Q: The target is ribosome maturation factor RimM from a Bacillota bacterium: MFVTVGIISGTFGVRGELRVAPTSDHPDRLRTLPNLQVFVYKDGIRDPYRVLQAREQRSFWYLRLEGINTREQAQALIGGELQISKQNVLPLPAGEYYIFQIIGLQVETEAGVVLGEIVDVLQPGANDVYVVRNSQGHELLIPAIKQVVLNIDLAAKRMLIRPLPGLLDIEDESHAN

The starting antibody Fv, numbered sequentially along each chain, is: VH: QVQLTESGPGLVAPSQSLSITCTVSGFSLTDYFVHWVRQPPGKGLEWLVVIAWDGDTDYNSALKSRLSISKDNSKSQVFLKMNSLQTDDTAMYYCARDEAMEYWGQGTTLTVSS VL: DIELTQSPATLSVTPGDSVSLSCRASQSVVFSLHWYQQKSHESPRLLIKYISQLLSGIPSRFSGSGSGTDFTLSINSVETEDFGMYFCQQDTFSSTTFGGGTKLEIK

A model of the two together, with the target as the first chain:
């Protein structure tokens, strides 16, 4: 499984340097790229490369990849997706998660009531909202706040929640404070 | 404040060489690209050359044999040299920062005339 | 190198008209296409970067659109301060290029 971390948007110079527009907002992603095996996915073909150098300038990454040494080689990669394997995705600080880690978690209450599986994450502003779908296709909205979300166990693919009074009976969590 | 300022000789005879300097402030040359762009009187913009933060360069292919660019990061200066000047090299010469060139100098006029 | 062809070469309009300026690339620039305004005796001014991103301080009557090889700068309700030259630029290759320009002039 592969995660796209950027789009190759251009080239620089004659020695094969690539300009990449990042699609990830992880604060330390760039620092981990040197010596990492990455992949360029273009036109249905995924090819591996090792990153030799990485530097950020404004909103872009400038990368040199092993084996990409000429203008023509670099230009052939323009429009490609820069990808990493899922095993190399950086862990976030405790209590922070990527959306792909949250999608698919089974949501249970403290009382052991299974509410369903997270199928979407909404980001309306102040906090994220998890869309939980049960086996009948009914959806419940769970606010991603400390008072409600007690535990996330990624290994077990489970989220433990404490429903506030009326949570299971209402769609709007504006009173959850 | 980001600022770029070009300085050059103004008037040069044909067959001589141009040497112009872009002095920058408000940013480090180790972090940004700097370009040279020229504009002949009444005409459009012609890109000449870029120097990257790490010193790598790229040149307008039609002019490459006559151009060189260098920089001194500690002096915050970028240098353009152009050999074998002709009258059609008469133009306003600008330096500019970044690939989408948000910051430009005011330009310096070069006239190539006997 | 990527050639940029701008059209029309000259566009004569009355203030209040809405206009569109075209830039066509000889090959795909992905999204690395920028628009500049240049008034008489001034340095170029970046208006829009990456097809449609309006720079701070640029009036909202300016907008950019397009993809791949075909790009448009639109000005809704031209004001007298808008007359001048407009250039597109690509930087997909570091051997960047400008279009030949469109002159926007008062009719």
């Amino acid at each position: 499984m592969f995660v796209t971390v950027g789009i190759i948007s251009g080239t620089f110079g004659v020695r094969g340097e690539l300009r990449v527009a990042p699609t990830s907002d992880h604060p330390d992603r760039l620092r981990t790229l040197p010596n990492l095996q990455v992949f360029v996915y273009k036109d249905g073909i995924r090819d591996p490369y090792r990153v030799l150098q990485a530097r950020e300038q404004r909103s872009f990454w400038y990368l040199r990849l092993e084996g990409i040494n000429t203008r023509e080689q670099a230009q052939a990669l323009i429009g490609g997706e820069l990808q990493i394997s899922k095993q190399n995705v950086l862990p976030l600080p405790a209590g922070e998660y990527y959306i792909f880690q949250i999608i698919g978690l089974q949501v249970e209450t403290e009382a052991g009531v299974v509410l369903g599986e997270i199928v979407d994450v909404l980001q309306p502003g102040a906090n994220d909202v998890y869309v939980v779908r049960n086996s009948q296709g009914h959806e419940l909205l769970i606010p991603a706040i400390k008072q409600v979300v007690l535990n996330i166990d990624l290994a077990a693919k489970r989220m433990l929640i404490r429903p506030l009074p009326g949570l299971l009976d209402i769609e709007d969590e504006s009173h959850a404070n | 404040q980001v600022q770029l300022t070009e300085s050059g000789p103004g008037l040069v005879a044909p067959s001589q060489s141009l040497s112009i300097t872009c002095t920058v402030s408000g940013f480090s040359l180790t972090d940004y690209f700097v370009h040279w762009v020229r504009q002949p009187p009444g005409k459009g913009l012609e890109w000449l050359v870029v120097i990257a933060w790490d010193g790598d360069t790229d040149y307008n292919s039609a002019l490459k044999s006559r151009l060189s660019i260098s920089k001194d990061n500690s002096k915050s200066q970028v240098f353009l040299k152009m050999n074998s000047l002709q009258t059609d090299d008469t133009a306003m010469y600008y330096c500019a920062r970044d690939e989408a060139m948000e910051y430009w100098g005011q330009g310096t006029t070069l006239t190539v005339s006997s | 190198d990527i050639e940029l062809t701008q059209s029309p070469a000259t566009l004569s309009v009355t203030p209040g008209d809405s206009v569109s300026l075209s830039c066509r690339a000889s090959q795909s620039v992905v999204f690395s296409l920028h628009w500049y305004q240049q008034k008489s005796h001034e340095s170029p001014r970046l208006l829009i970067k990456y097809i449609s991103q309006l720079l701070s301080g640029i009036p909202s009557r300016f907008s950019g659109s397009g993809s791949g090889t075909d790009f448009t700068l639109s000005i809704n309700s031209v004001e007298t301060e808008d007359f001048g030259m407009y250039f597109c630029q690509q930087d997909t290759f570091s051997s960047t290029t400008f279009g030949g320009g469109t002159k926007l002039e008062i009719k």

A: All structures and outcomes here are computed predictions, not measurements, and real binding may differ.

Q: Trial 1 makes heavy Y32V and light T92A. Heavy Tyr32 rests on target Arg58, while light Thr92 touches target Ile78 and pairs backbones with Thr11. What happens?

A: Predicted affinity increases, and this becomes the working design. Both side-chain contacts go, but the backbone bond survives. Light Ser94 shifts from target Thr11, Phe12 and Gly13 to hydrogen bonds with Arg71 and Gln75. The smaller residues may let the loops settle better, though neither can be credited alone.

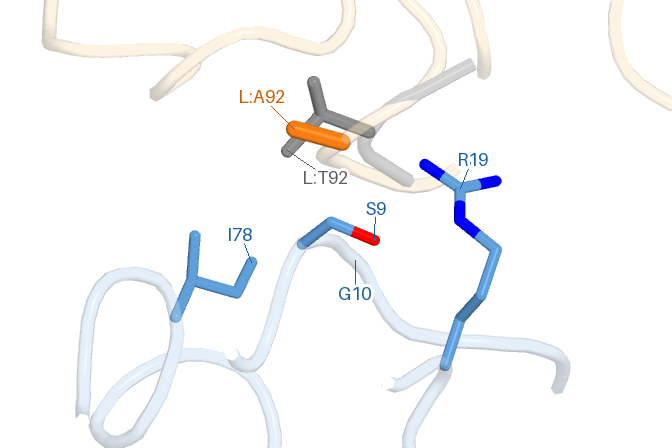
Light T92A near target Ser9, Arg19 and Ile78, with the old side chain gray, the new one orange and target residues blue. These views use one predicted model apiece and draw its polar contacts as dashes; a bond that most other predictions lack is treated as absent in the text.

Q: Trial 2 pairs heavy V50H with light S32P. Heavy Val50 touches target Phe12, and light Ser32 hydrogen-bonds to target Arg19 and the Ser9 backbone.

A: Predicted binding is greatly reduced, and no reliable pose emerges. Proline lacks serine's hydroxyl, and histidine may crowd target Phe12.

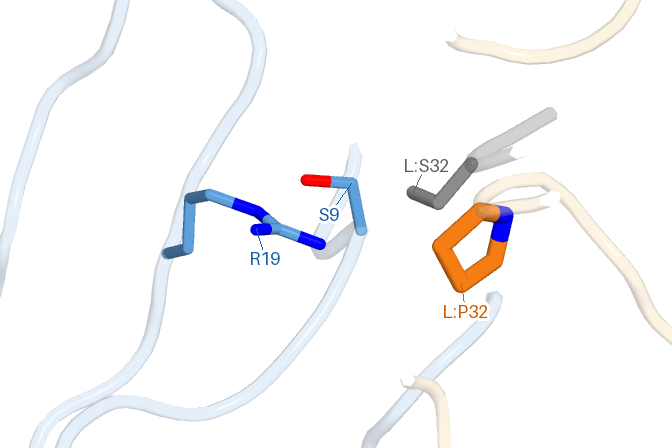
Light S32P beside target Ser9 and Arg19.

Q: What about heavy R97K and light F31L in trial 3? Heavy Arg97 lies near target Arg58, and light Phe31 covers target Ile7, Ser9 and Ala21.

A: The pair underperforms in silico. Lysine leaves the two positive charges close together, and leucine reaches only target Ser9, suggesting that the broad ring fits this strand surface better.

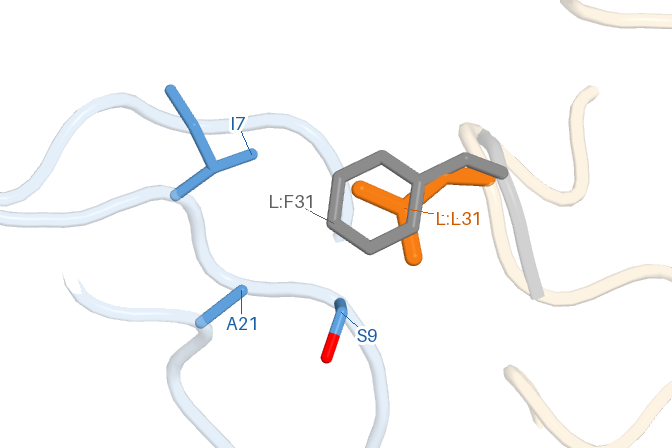
Light F31L with target Ile7, Ser9 and Ala21.

Q: Trial 4 tries heavy D31W and light S32G. The heavy Asp31 backbone bonds to target Gln57, and light Ser32 to target Ser9 and Arg19.

A: Predicted affinity decreases sharply. Tryptophan keeps the backbone bond, but glycine loses serine's bonds, a plausible cause. The salt bridge from heavy Asp98 to target Arg58 also goes, along with bonds from light Ser94.

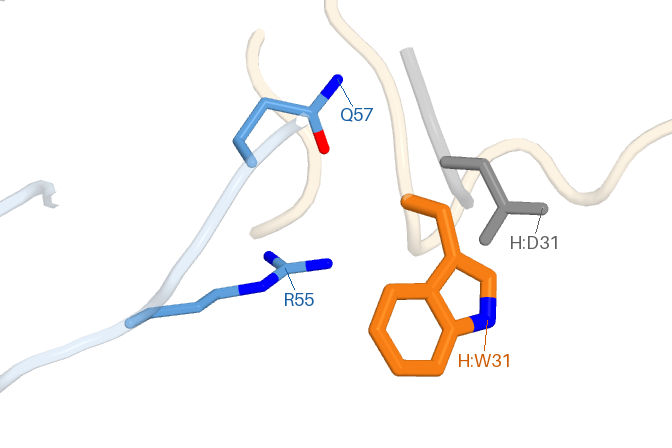
Heavy D31W near target Arg55 and Gln57.

Q: Trial 5 combines heavy E99V with light A92W and S94L. Heavy Glu99 contacts target Phe60 and Tyr62, light Ala92 bonds to target Thr11, and light Ser94 to target Arg71 and Gln75.

A: These are expected to hurt badly. The antibody cannot be placed with confidence, so contacts offer no explanation, though tryptophan may be too bulky here.

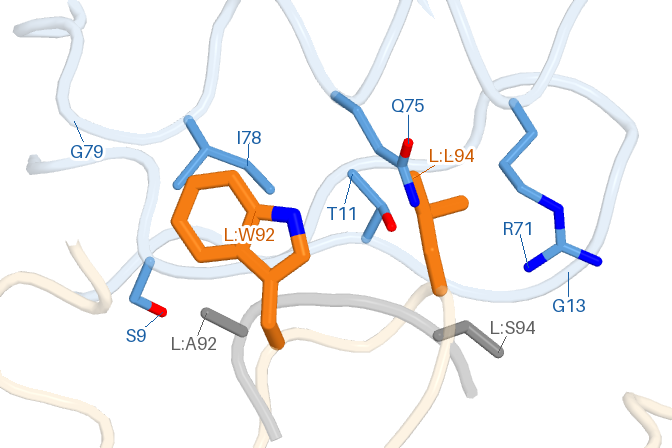
Light A92W and S94L overlaid on the earlier pose, near target Thr11, Arg71, Gln75 and Ile78.

Q: In trial 6, the substitutions are light V30Y and F93Y. Both old residues touch target Ile78, and light Phe93 also meets target Gln75.

A: The variant underperforms by a wide margin in silico. Light Tyr30 adds hydrogen bonds to target Lys42 and the Ile78 backbone, and light Tyr93 keeps the old contacts. Heavy Asp98 stops packing against target Arg58, but the contacts hardly explain so large a drop.

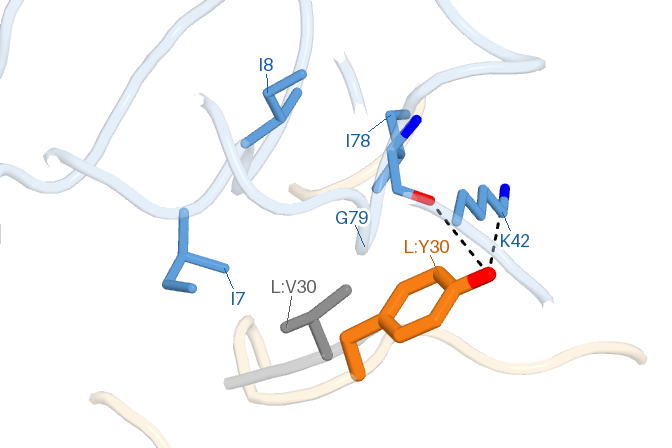
Light V30Y among target Lys42, Ile78 and Gly79.

Q: Trial 7 brings heavy D56R with light S32D and A92V. The old residues contact target Phe12, Ser9 plus Arg19, and Thr11, respectively. How does it fare?

A: Predicted binding is reduced, despite salt bridges from heavy Arg56 to target Glu17 and light Asp32 to target Arg19. Light Val92 touches target Ile78. Possible costs are the lost bond to target Ser9, a shift at light Ser94, and repulsion between the new arginine and target Arg55.

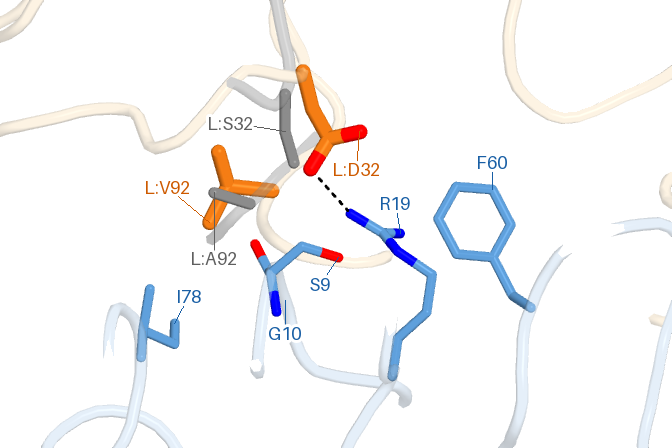
Light A92V and S32D with target Ser9, Arg19 and Ile78.

Q: Trial 8 makes heavy D58E, heavy E99D and light A92T. Heavy Asp58 meets target Gly13 and Arg71, heavy Glu99 target Phe60 and Tyr62, and light Ala92 target Thr11.

A: This is expected to reduce affinity substantially. Heavy Asp99 gains a salt bridge to target Arg19, and light Thr92 regains target Ile78. However, packing against target Gly13, Phe60 and Arg58 is lost, as are bonds to Ser9 and Gln75, which may outweigh those gains.

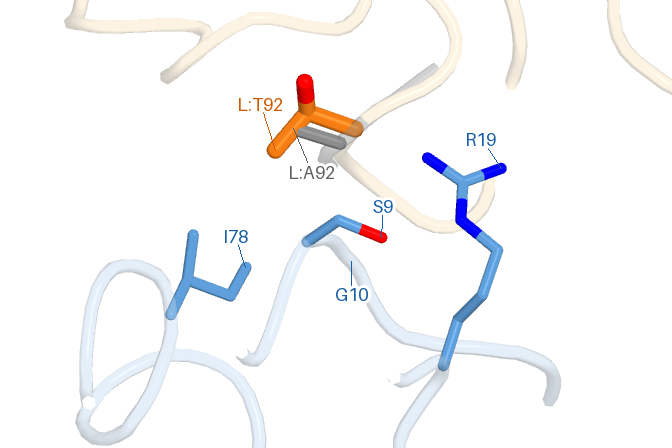
Light A92T beside target Ser9, Arg19 and Ile78.

Q: And trial 9, with heavy D98E, light S32Y and light F93Y? Heavy Asp98 pairs with target Arg58, light Ser32 bonds to target Ser9 and Arg19, and light Phe93 lies against target Gln75 and Ile78.

A: Predicted affinity decreases steeply, leaving no trustworthy pose. Tyrosine may not fit the space that serine occupies.

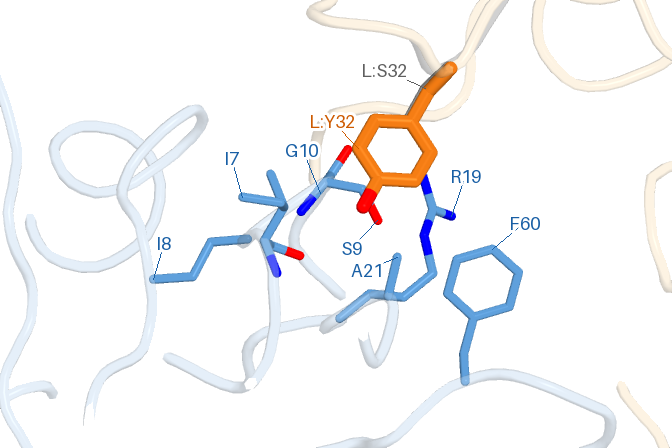
Light S32Y overlaid on the earlier pose, near target Ser9, Arg19 and Phe60.

Q: Trial 10 introduces heavy E99M and E102D. Heavy Glu99 touches target Phe60 and hydrogen-bonds to Tyr62, while heavy Glu102 has no lasting contact.

A: It outperforms the working design in silico and replaces it. Heavy Met99 now lies against target Phe12, and heavy Asp102 remains unengaged. Heavy Asp98 trades packing against target Arg58 for a hydrogen bond to Gln57. Methionine's flexible, nonpolar chain plausibly suits the aromatic ring, although its effect is not isolated.

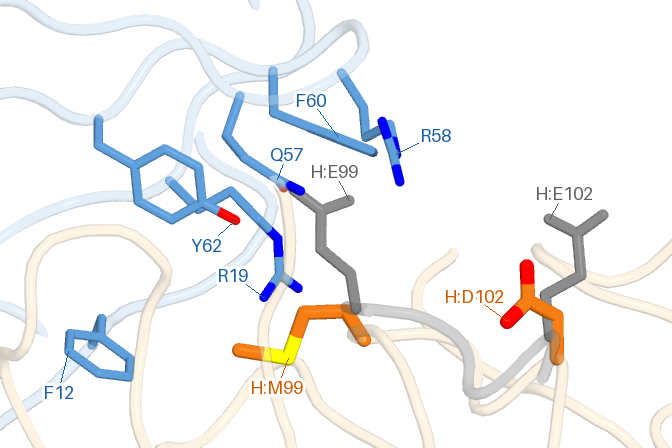
Heavy E99M and E102D with target Phe12, Arg58, Phe60 and Tyr62.

Q: Trial 11 tests heavy D98W with light V30R and F31M. Heavy Asp98 engages target Gln57 and Arg58, light Val30 target Ile78, and light Phe31 target Ile7, Ser9 and Ala21.

A: Predicted binding is severely reduced, and the pose is uncertain. Removing a salt bridge while disturbing nonpolar packing probably costs too much.

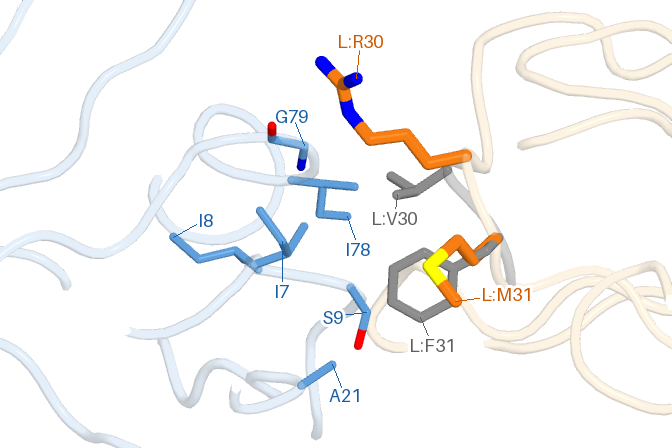
Light V30R and F31M overlaid on the earlier pose, near target Ile7, Ala21 and Ile78.

Q: What do light Y50Q and F93Y do in trial 12? Light Tyr50 leans on target Phe60, and light Phe93 on target Gln75 and Ile78.

A: Predicted binding is essentially unchanged, so the working design stays. Light Gln50 only grazes target Phe60, while light Tyr93 preserves the packing. The lost ring contact seems dispensable and the added hydroxyl tolerated.

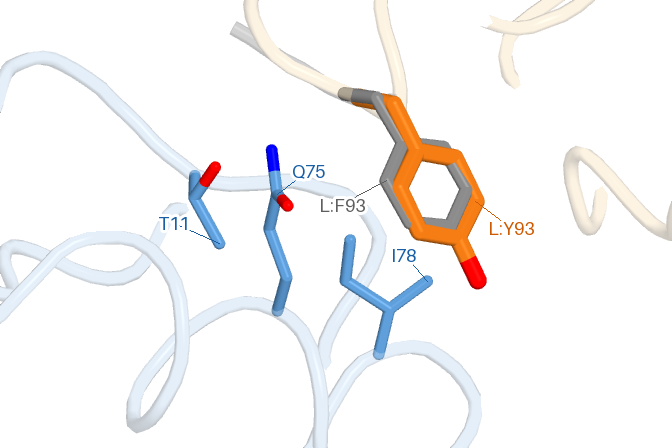
Light F93Y near target Thr11, Gln75 and Ile78.

Q: Trial 13 puts light F93Y, at that same Gln75 and Ile78 patch, with heavy M99A. Heavy Met99 touches target Phe12.

A: This is expected to hurt. The tyrosine again keeps its contacts, but heavy Ala99 loses target Phe12 and merely brushes Arg19. Since light F93Y appears harmless in trial 12, losing methionine is the likelier cause.

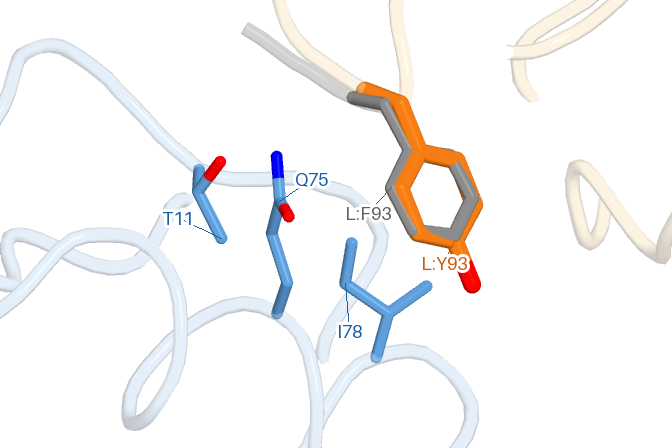
Light F93Y with target Thr11, Gln75 and Ile78.

Q: Trial 14 combines heavy D54H with light Y50Q and T96Q. Heavy Asp54 scarcely reaches target Arg55, light Tyr50 touches target Phe60, and light Thr96 has no stable partner.

A: Predicted binding is improved, and all three enter the working design. Heavy His54 sits against target Phe12 and Arg55 and hydrogen-bonds to Glu17 and Arg55, while heavy Asp56 leaves target Phe12. Neither glutamine makes much contact, so histidine's polar ring is the probable contributor.

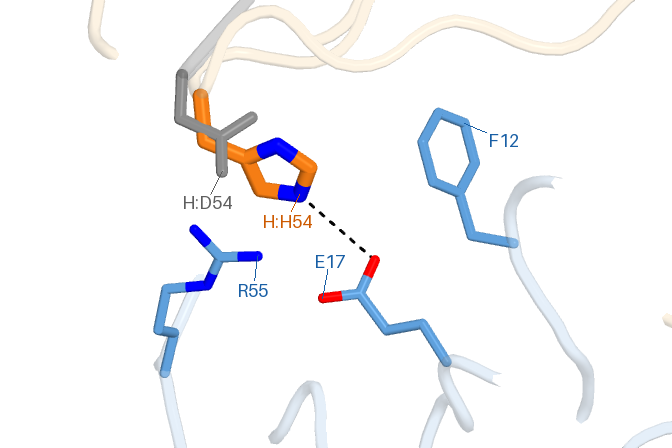
Heavy D54H among target Phe12, Glu17 and Arg55.

Q: Trial 15 makes heavy T57L and light S94Y. Heavy Thr57 skims target Phe12 and Gly13, and the light Ser94 backbone bonds to target Gln75.

A: Predicted affinity stays about level, and neither substitution is kept. Leucine remains peripheral, while tyrosine exchanges the hydrogen bond for packing against target Thr11 and Phe12, apparently an even trade.

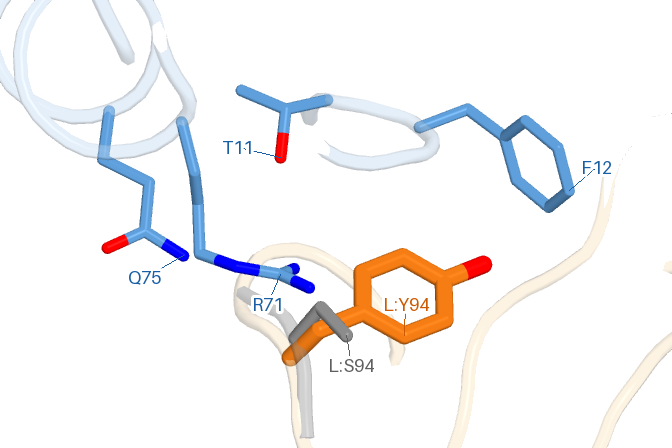
Light S94Y near target Thr11, Phe12, Arg71 and Gln75.

Q: Which design is best overall?

A: The one from trial 14, which far outperforms the start in silico and has a confidently modelled interface. It carries heavy Y32V, D54H, E99M and E102D, with light Y50Q, T92A and T96Q: VH: QVQLTESGPGLVAPSQSLSITCTVSGFSLTDVFVHWVRQPPGKGLEWLVVIAWHGDTDYNSALKSRLSISKDNSKSQVFLKMNSLQTDDTAMYYCARDMAMDYWGQGTTLTVSS VL: DIELTQSPATLSVTPGDSVSLSCRASQSVVFSLHWYQQKSHESPRLLIKQISQLLSGIPSRFSGSGSGTDFTLSINSVETEDFGMYFCQQDAFSSQTFGGGTKLEIK

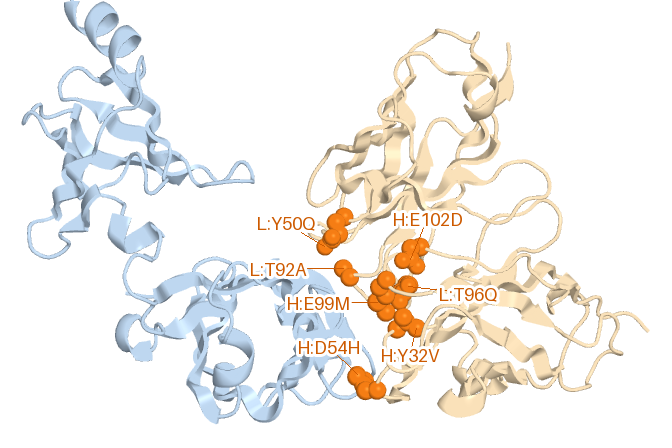
The final complex, with the target pale blue, the binder pale orange and side chains differing from the start as orange spheres.

Q: What does this target want from a binder?

A: The predictions favor surrounding target Phe12 with nonpolar side chains, namely heavy Phe33, Val50, Ala52 and Met99, with heavy His54 adding hydrogen bonds alongside. They also favor acidic partners for the target's arginines: heavy Asp56 for Arg15, heavy Asp58 for Arg71, heavy Asp98 for Arg58 and light Asp91 for Arg19.

On the light chain, they prefer aromatic rings at 31 and 93, valine at 30, serine at 32, and a small residue at 92, whose backbone pairs with target Thr11.

They argue against replacing light Ser32, enlarging light Val30 or Ala92, shortening heavy Met99, or sacrificing existing contacts for new salt bridges. Because the substitutions come in groups, each of these preferences remains an inference.